# Designing a minibinder against a Kistimonas PanZ family protein

The starting design is a 91-residue minibinder that lays its first strand along a strand of its target, an acetyl-CoA sensor PanZ family protein from Kistimonas.

Target: MPILLEVLPIQPTPSDLNDLQKIYQDAPDGLLPESCNIEDIAALLTTLRPDASTQLYGARFNDRLLGAVAVKETTQALTTSYLCVRKVTRNRGVGKRIMDVLNQIADEQNRALHCAVPKDLQPSALPAWLKAQL

Starting design: QDYLYINIFPPKKVRKKYKNYKIGTYIDEGDYIILSLRKLEGKKVDIDKVSVEDLLKIARKLAEELGYKMSDEYEVIKKKDSITVRAKISR

Modelled complex:
């Protein structure tokens, strides 16, 4: 069964909100700003989508969200932030699959693809495929 | 909160121009932009034929796309199979 990457609506369903909360509860220290209260779903959504140019993408498998990423769109680029995958599904290529799909979307749109990584995030929390880009 | 921006997918024109290289670009917010070309295994390259001016133009465009100004002062690091340009950036 393939992983489906989709843009989540402005008001995600209650089930998807629950999945999003579980995803970001697994976030490594430094991924989200200290001011973000993950237990407050409205605050989490505001952090992930701070303006109209930013959409939240969800990675769906068997109707459940296993990962998410915020994508800011400009004329010349897609910029990802807050890529996070459920801890129980890590090391199964979900994060890389998300970025591969976004790469295809960016290429089709003649846009670059950037990955924004908070400087507070410990290097050990970076996936191997991202470290290889440095 | 400051970010490191990693260019995962360079534009098609850059990829075609430097097809025998691995292209590495990242922007360290508040510090500098780095653009590197490294020879792909099994390919032949002539590092001395790579235009530093062209690399700087590419780096400046990438920085400006993310809202940064690139300094006119830069460093070049040239090795047998790689060339890197590095410049300070500001917002």
């Amino acid at each position: 069964m393939p992983i489906l990457l989709e843009v989540l609506p402005i008001q995600p369903t209650p089930s998807d909100l629950n999945d999003l909360q579980k995803i970001y509860q697994d976030a490594p220290d430094g991924l989200l700003p200290e001011s973000c209260n993950i237990e407050d779903i409205a605050a989490l959504l505001t952090t992930l989508r701070p303006d109209a140019s930013t959409q939240l993408y969800g990675a769906r498998f068997n109707d459940r969200l296993l990962g998410a990423v915020a994508v800011k769109e400009t004329t010349q680029a897609l910029t990802t932030s807050y890529l996070c995958v459920r801890k129980v599904t890590r090391n199964r290529g979900v994060g890389k699959r998300i970025m591969d799909v976004l790469n295809q979307i960016a290429d089709e749109q003649n846009r670059a693809l950037h990955c924004a990584v908070p400087k507070d995030l410990q290097p050990s929390a970076l996936p191997a495929w991202l470290k290889a880009q440095l | 909160q400051d970010y490191l921006y990693i260019n995962i997918f360079p534009p098609k024109k850059v990829r075609k121009k430097y097809k025998n290289y691995k292209i590495g670009t990242y922007i360290d917010e508040g510090d500098y932009i780095i653009l590197s070309l490294r020879k792909l295994e099994g390919k032949k390259v002539d590092i001395d034929k790579v235009s530093v001016e062209d690399l700087l133009k590419i780096a400046r465009k990438l920085a400006e796309e993310l809202g940064y100004k690139m300094s006119d002062e830069y460093e070049v690091i040239k090795k047998k199979d790689s060339i890197t340009v590095r410049a300070k950036i500001s917002r």

Backbone hydrogen bonds pair binder residues L4, I6 and I8 with target residues V117, C115 and L113. Alongside, the binder's second helix reaches the target's H114, and salt bridges tie the binder to target D107 and K119.

All structures here, and all verdicts on binding, come from computation rather than experiment. Each trial mutates the incumbent, the best binder so far, and is compared with it.

## Trial 1

What happens when Q1M and I6S are made together?

Result: Predicted affinity decreases, and the incumbent stays. Binder Q1 lies against target P118, while I6, in the first strand, nestles against target L130 and L134. The mutant cannot be placed reliably, so its contacts are unknown. Serine plausibly gives up hydrophobic packing, but either mutation could be responsible.

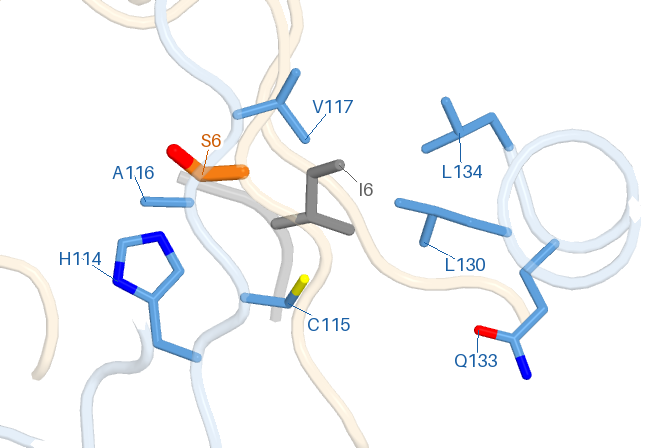
I6S near target C115, L130 and L134, with the old side chain gray, the new one orange and target residues blue. In every panel, a dashed line is a polar contact in that particular model; only those that persist from model to model count as bonds in the text.

## Trial 2

What does L62F do in the second helix?

Result: The mutation is predicted to be strongly beneficial and is carried forward. Leucine has no lasting contact with the target, whereas phenylalanine packs against target H114. The larger, flat ring probably offers the histidine a surface that leucine cannot. The gain comes even though binder N7 loses its hydrogen bond to H114.

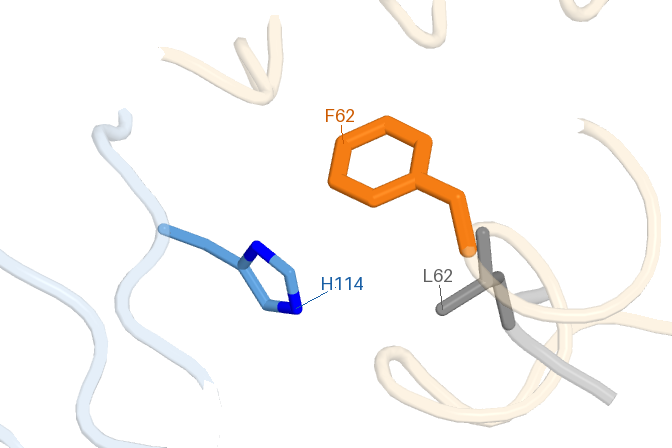
L62F beside target H114.

## Trial 3

Does the charge reversal E41K matter?

Result: It is predicted to be neutral and is not kept. Neither side chain at this loop position steadily touches the target, which probably explains the indifference.

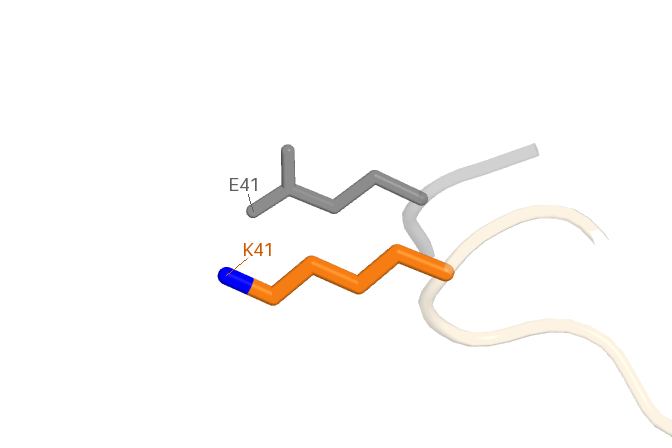
E41K, with no target residue close enough to be drawn.

## Trial 4

How do D28T and E29M fare in the second strand?

Result: Predicted affinity decreases sharply, and both are dropped. Binder D28 forms a salt bridge with target K119, and E29 hydrogen-bonds to that lysine through its backbone. Threonine loses contact, and methionine merely rests against it. Removing negative charge beside a lysine is the likely cost, although binder D2 picks up a salt bridge there.

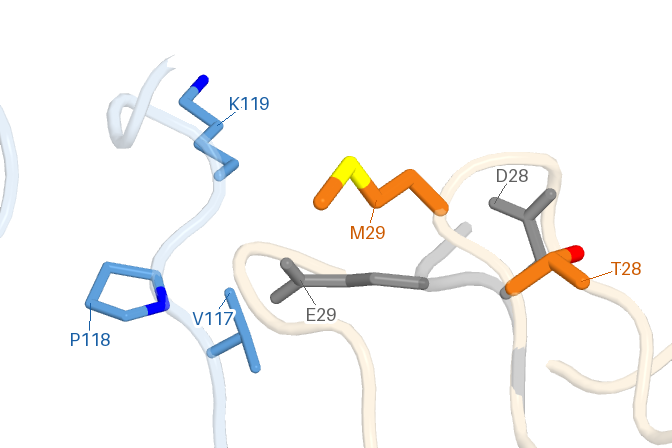
D28T and E29M near target P118 and K119, with the old binder laid onto the new pose.

## Trial 5

What about E65K, in the second helix?

Result: This reversal is predicted to be strongly deleterious and is discarded. The glutamate packs against target H114 and hydrogen-bonds to it, while lysine only grazes target Q76 and A112. A long, positive side chain appears to be a poor neighbour for the histidine.

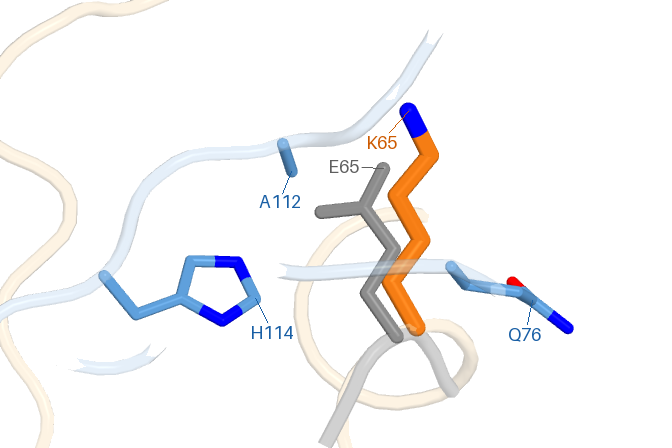
E65K near target Q76, A112 and H114.

## Trial 6

How does L4M affect the first strand?

Result: Predicted affinity decreases, so leucine stays. Both residues keep the backbone bond to target V117 and touch target L134, but methionine loses the packing against target K119. Branched leucine may fill this space better than a flexible, linear chain.

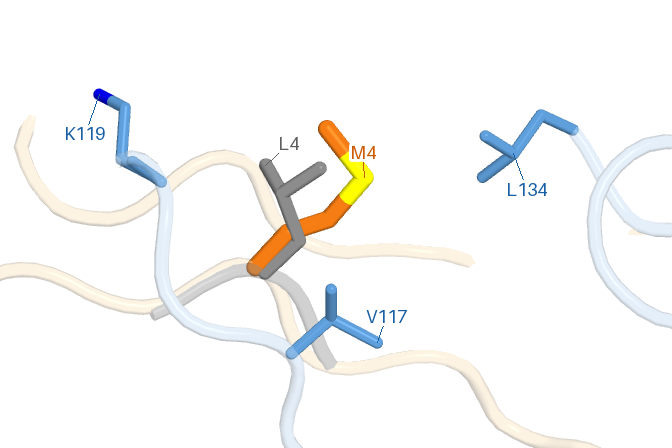
L4M among target V117, K119 and L134.

## Trial 7

What does Q1L do at the binder's tip?

Result: The mutation is predicted to be deleterious and is set aside. Glutamine hydrogen-bonds to the backbone of target G30 and lies against target P33 and P118. Leucine holds none of these contacts, suggesting that a polar group anchors the terminus.

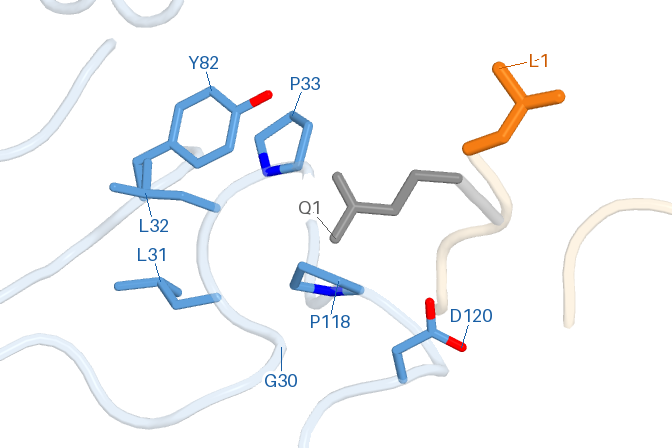
Q1L near target G30, P33 and P118.

## Trial 8

What follows from combining Y3F with E64K?

Result: Predicted affinity increases, and both join the incumbent. Phenylalanine keeps tyrosine's packing on target A116, V117 and P118 but lacks the hydroxyl that bonds to target Y82. Binder Q1 now bonds to Y82 instead. Position 64, in the second helix, only brushes target Q76 either way. The hydroxyl seems dispensable, but neither mutation can be credited alone.

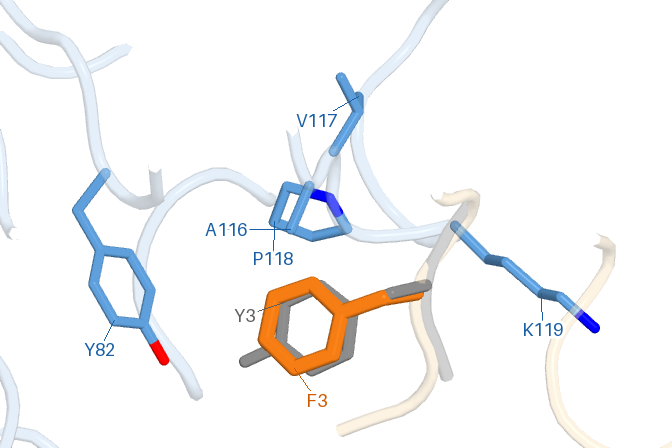
Y3F beside target Y82, A116, V117 and P118.

## Trial 9

How does the first strand respond to Y5L and I6Q?

Result: The pair is predicted to be strongly deleterious and is rejected. Binder Y5 covers target T79 and A116, and I6 sits among target V117, L130, Q133 and L134. No dependable binding arrangement emerges for the mutant. As in trial 1, a polar residue at position 6 may suit its largely hydrophobic surroundings poorly, though the loss of Y5's ring could also count.

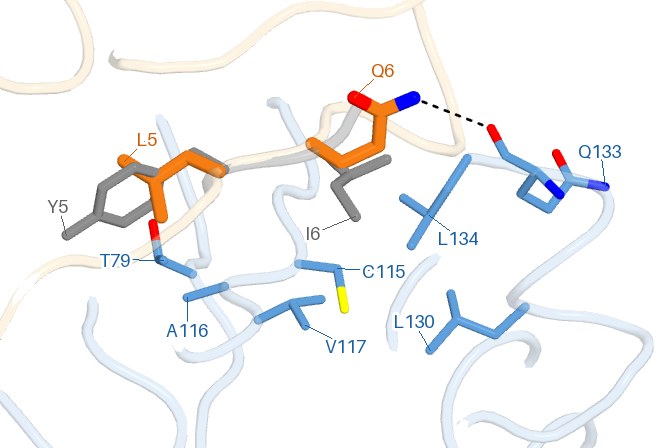
Y5L and I6Q near target T79, A116, L130 and L134.

## Trial 10

What is the effect of L66F in the second helix?

Result: Predicted affinity increases, making this the new incumbent. Leucine touches target H114, and phenylalanine also reaches target T79. Binder N7 gains hydrogen bonds to H114 and the target's L113 backbone, while binder Y5 leaves T79. The broader ring probably covers this face of the target more fully.

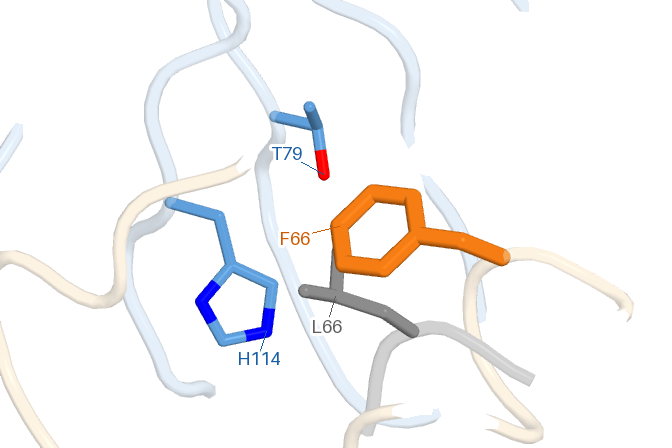
L66F beside target T79 and H114.

## Trial 11

What if L4F is paired with F66L?

Result: Predicted affinity decreases steeply, and the incumbent stands. Binder F4 keeps the backbone bond to target V117 and adds packing on target K119. Leucine at 66 loses target T79, and binder N7's hydrogen bonds disappear. Undoing trial 10 probably explains some of the drop, but the share due to L4F is uncertain.

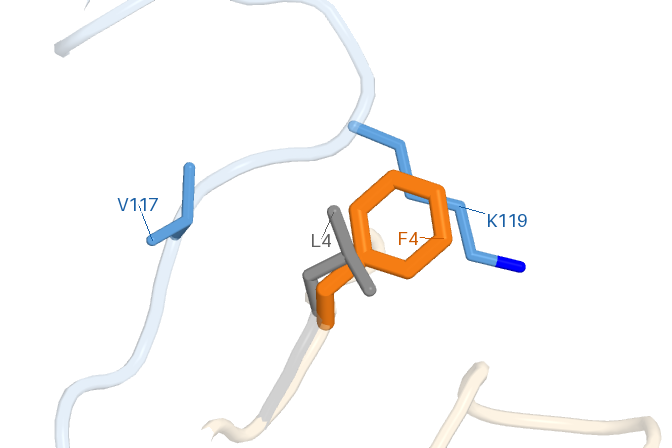
L4F beside target V117 and K119.

## Trial 12

How does R15K play out in the first helix?

Result: It is predicted to be deleterious, so arginine remains. Arginine forms a salt bridge with target D107, while lysine makes no steady contact. Charge alone seems insufficient, perhaps because the bridge needs arginine's longer reach and forked tip.

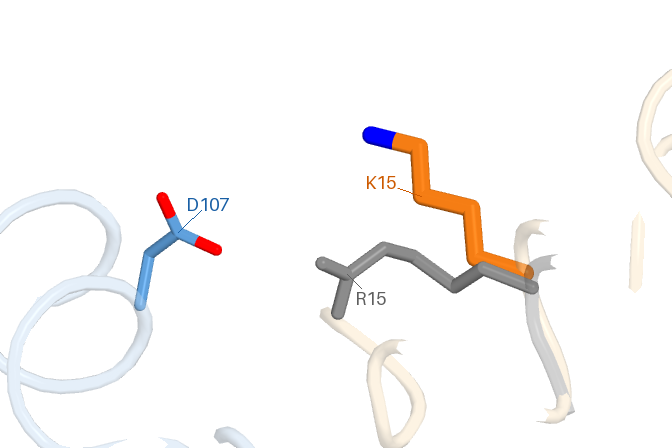
R15K near target D107.

## Trial 13

Where do K22F and F66T lead?

Result: Predicted affinity decreases greatly, and neither is retained. In the second strand, binder K22's hydrogen bond to the target's A132 backbone gives way to packing on A132 and Q133. Threonine at 66 loses target T79 and scarcely reaches target H114. Lost coverage of the histidine is a plausible cause, but the lysine's missing bond may contribute.

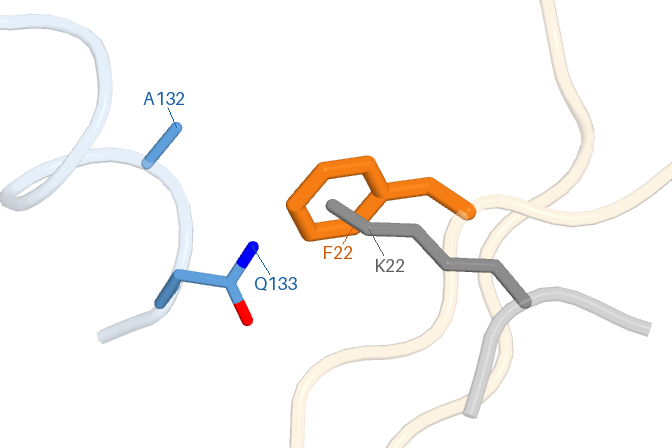
K22F beside target A132 and Q133.

## Trial 14

What comes of I8Y with F66I?

Result: The combination is predicted to be deleterious and is not adopted. In the first strand, tyrosine leaves target H114 but adds contacts with target M99, N103, W129 and L130. Isoleucine at 66 keeps H114 and loses target T79. Giving up that ring again may mask whatever the tyrosine offers.

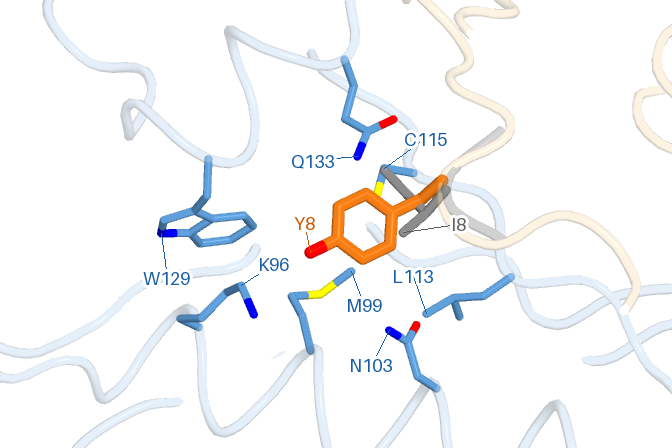
I8Y among target M99, N103, L113 and W129.

## Trial 15

What does F9Y change at the end of the first strand?

Result: Predicted affinity is about the same, and phenylalanine stays. Both rings pack on target N103, D107 and L113, and tyrosine adds a hydrogen bond to D107. That bond may simply replace one with water.

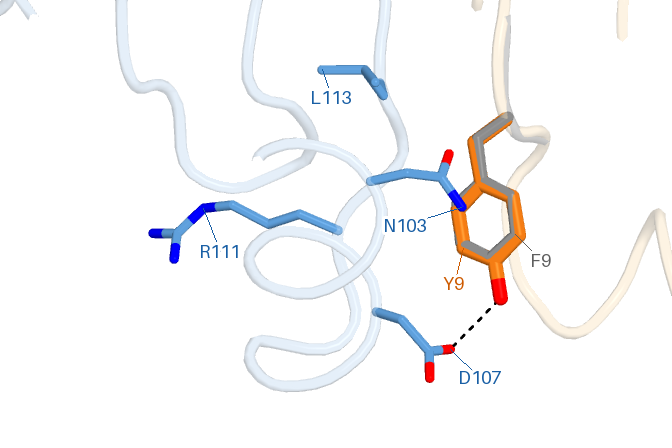
F9Y beside target N103, D107 and L113.

## Trial 16

How does the binder respond to F62A?

Result: The mutation is predicted to be strongly deleterious and is rejected. Alanine loses the packing on target H114. Together with trial 2, this single change supports the inference that a ring reaching the histidine is a major contributor.

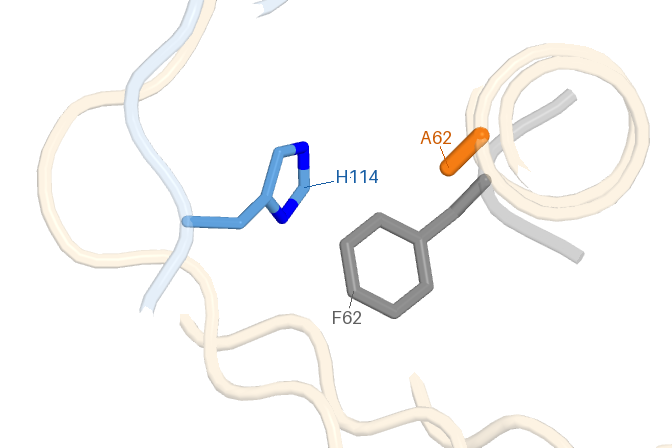
F62A near target H114.

## Trial 17

What do F3L and I8M do to the first strand?

Result: Predicted affinity decreases markedly, leaving the incumbent in place. Leucine at 3 keeps target P118 but loses A116 and V117, and binder Q1 loses its hold on target L31, P33 and Y82. Methionine at 8 retains isoleucine's contacts and adds target W129 and L130. The losses point toward position 3, though neither mutation is tested alone.

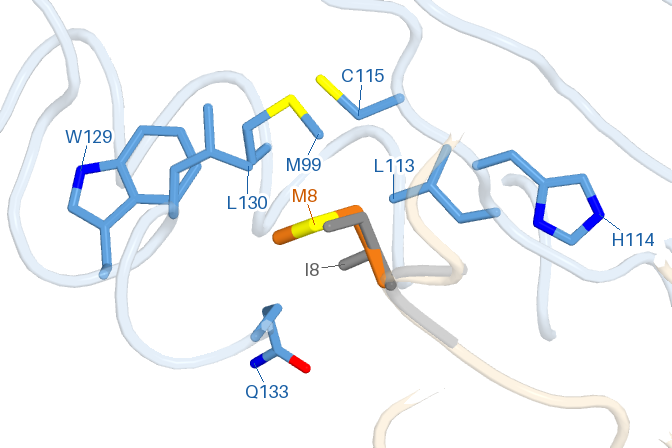
I8M among target L113, C115, W129 and L130.

## Trial 18

What is the outcome of N7S with E65T?

Result: The pair is predicted to be neutral and is not carried forward. Binder N7 gives up hydrogen bonds to target H114 and the L113 backbone, and E65 its bond to target T74. Both replacements touch the target only lightly. These bonds apparently add little, which suggests that trial 5's penalty owes more to introducing lysine than to removing glutamate.

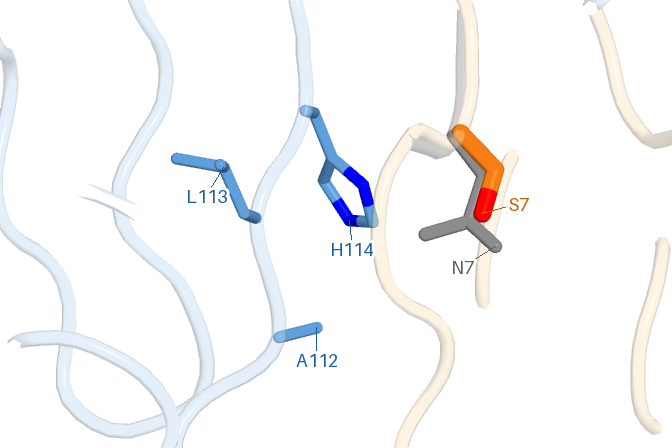
N7S near target A112, L113 and H114.

## What this target wants

The best design is the incumbent from trial 10, carrying Y3F, L62F, E64K and L66F. Its modelled interface is confident, and it is predicted to bind far better than the start.

Final design: QDFLYINIFPPKKVRKKYKNYKIGTYIDEGDYIILSLRKLEGKKVDIDKVSVEDLLKIARKFAKEFGYKMSDEYEVIKKKDSITVRAKISR

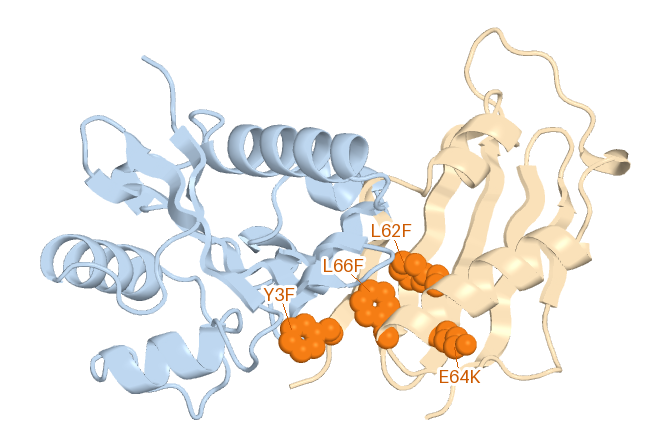
The final complex, with the target pale blue, the binder pale orange and side chains that differ from the start as orange spheres.

The predictions favor a binder strand paired with target residues 113 to 117, backed by phenylalanines at binder positions 62 and 66 against target H114. These rings have the clearest support. Along the strand, the favored pattern is glutamine at 1, leucine at 4 and either phenylalanine or tyrosine at 9. Paired mutations suggest, less firmly, keeping aromatic rings at 3 and 5 and a hydrophobic side chain at 6.

At the edges, the predictions favor binder R15 opposite target D107 and the acidic pair at 28 and 29 near target K119. They argue against lysine at 15 or 65, smaller side chains at 62 or 66, and counting on an extra hydrogen bond or added contacts alone to improve binding.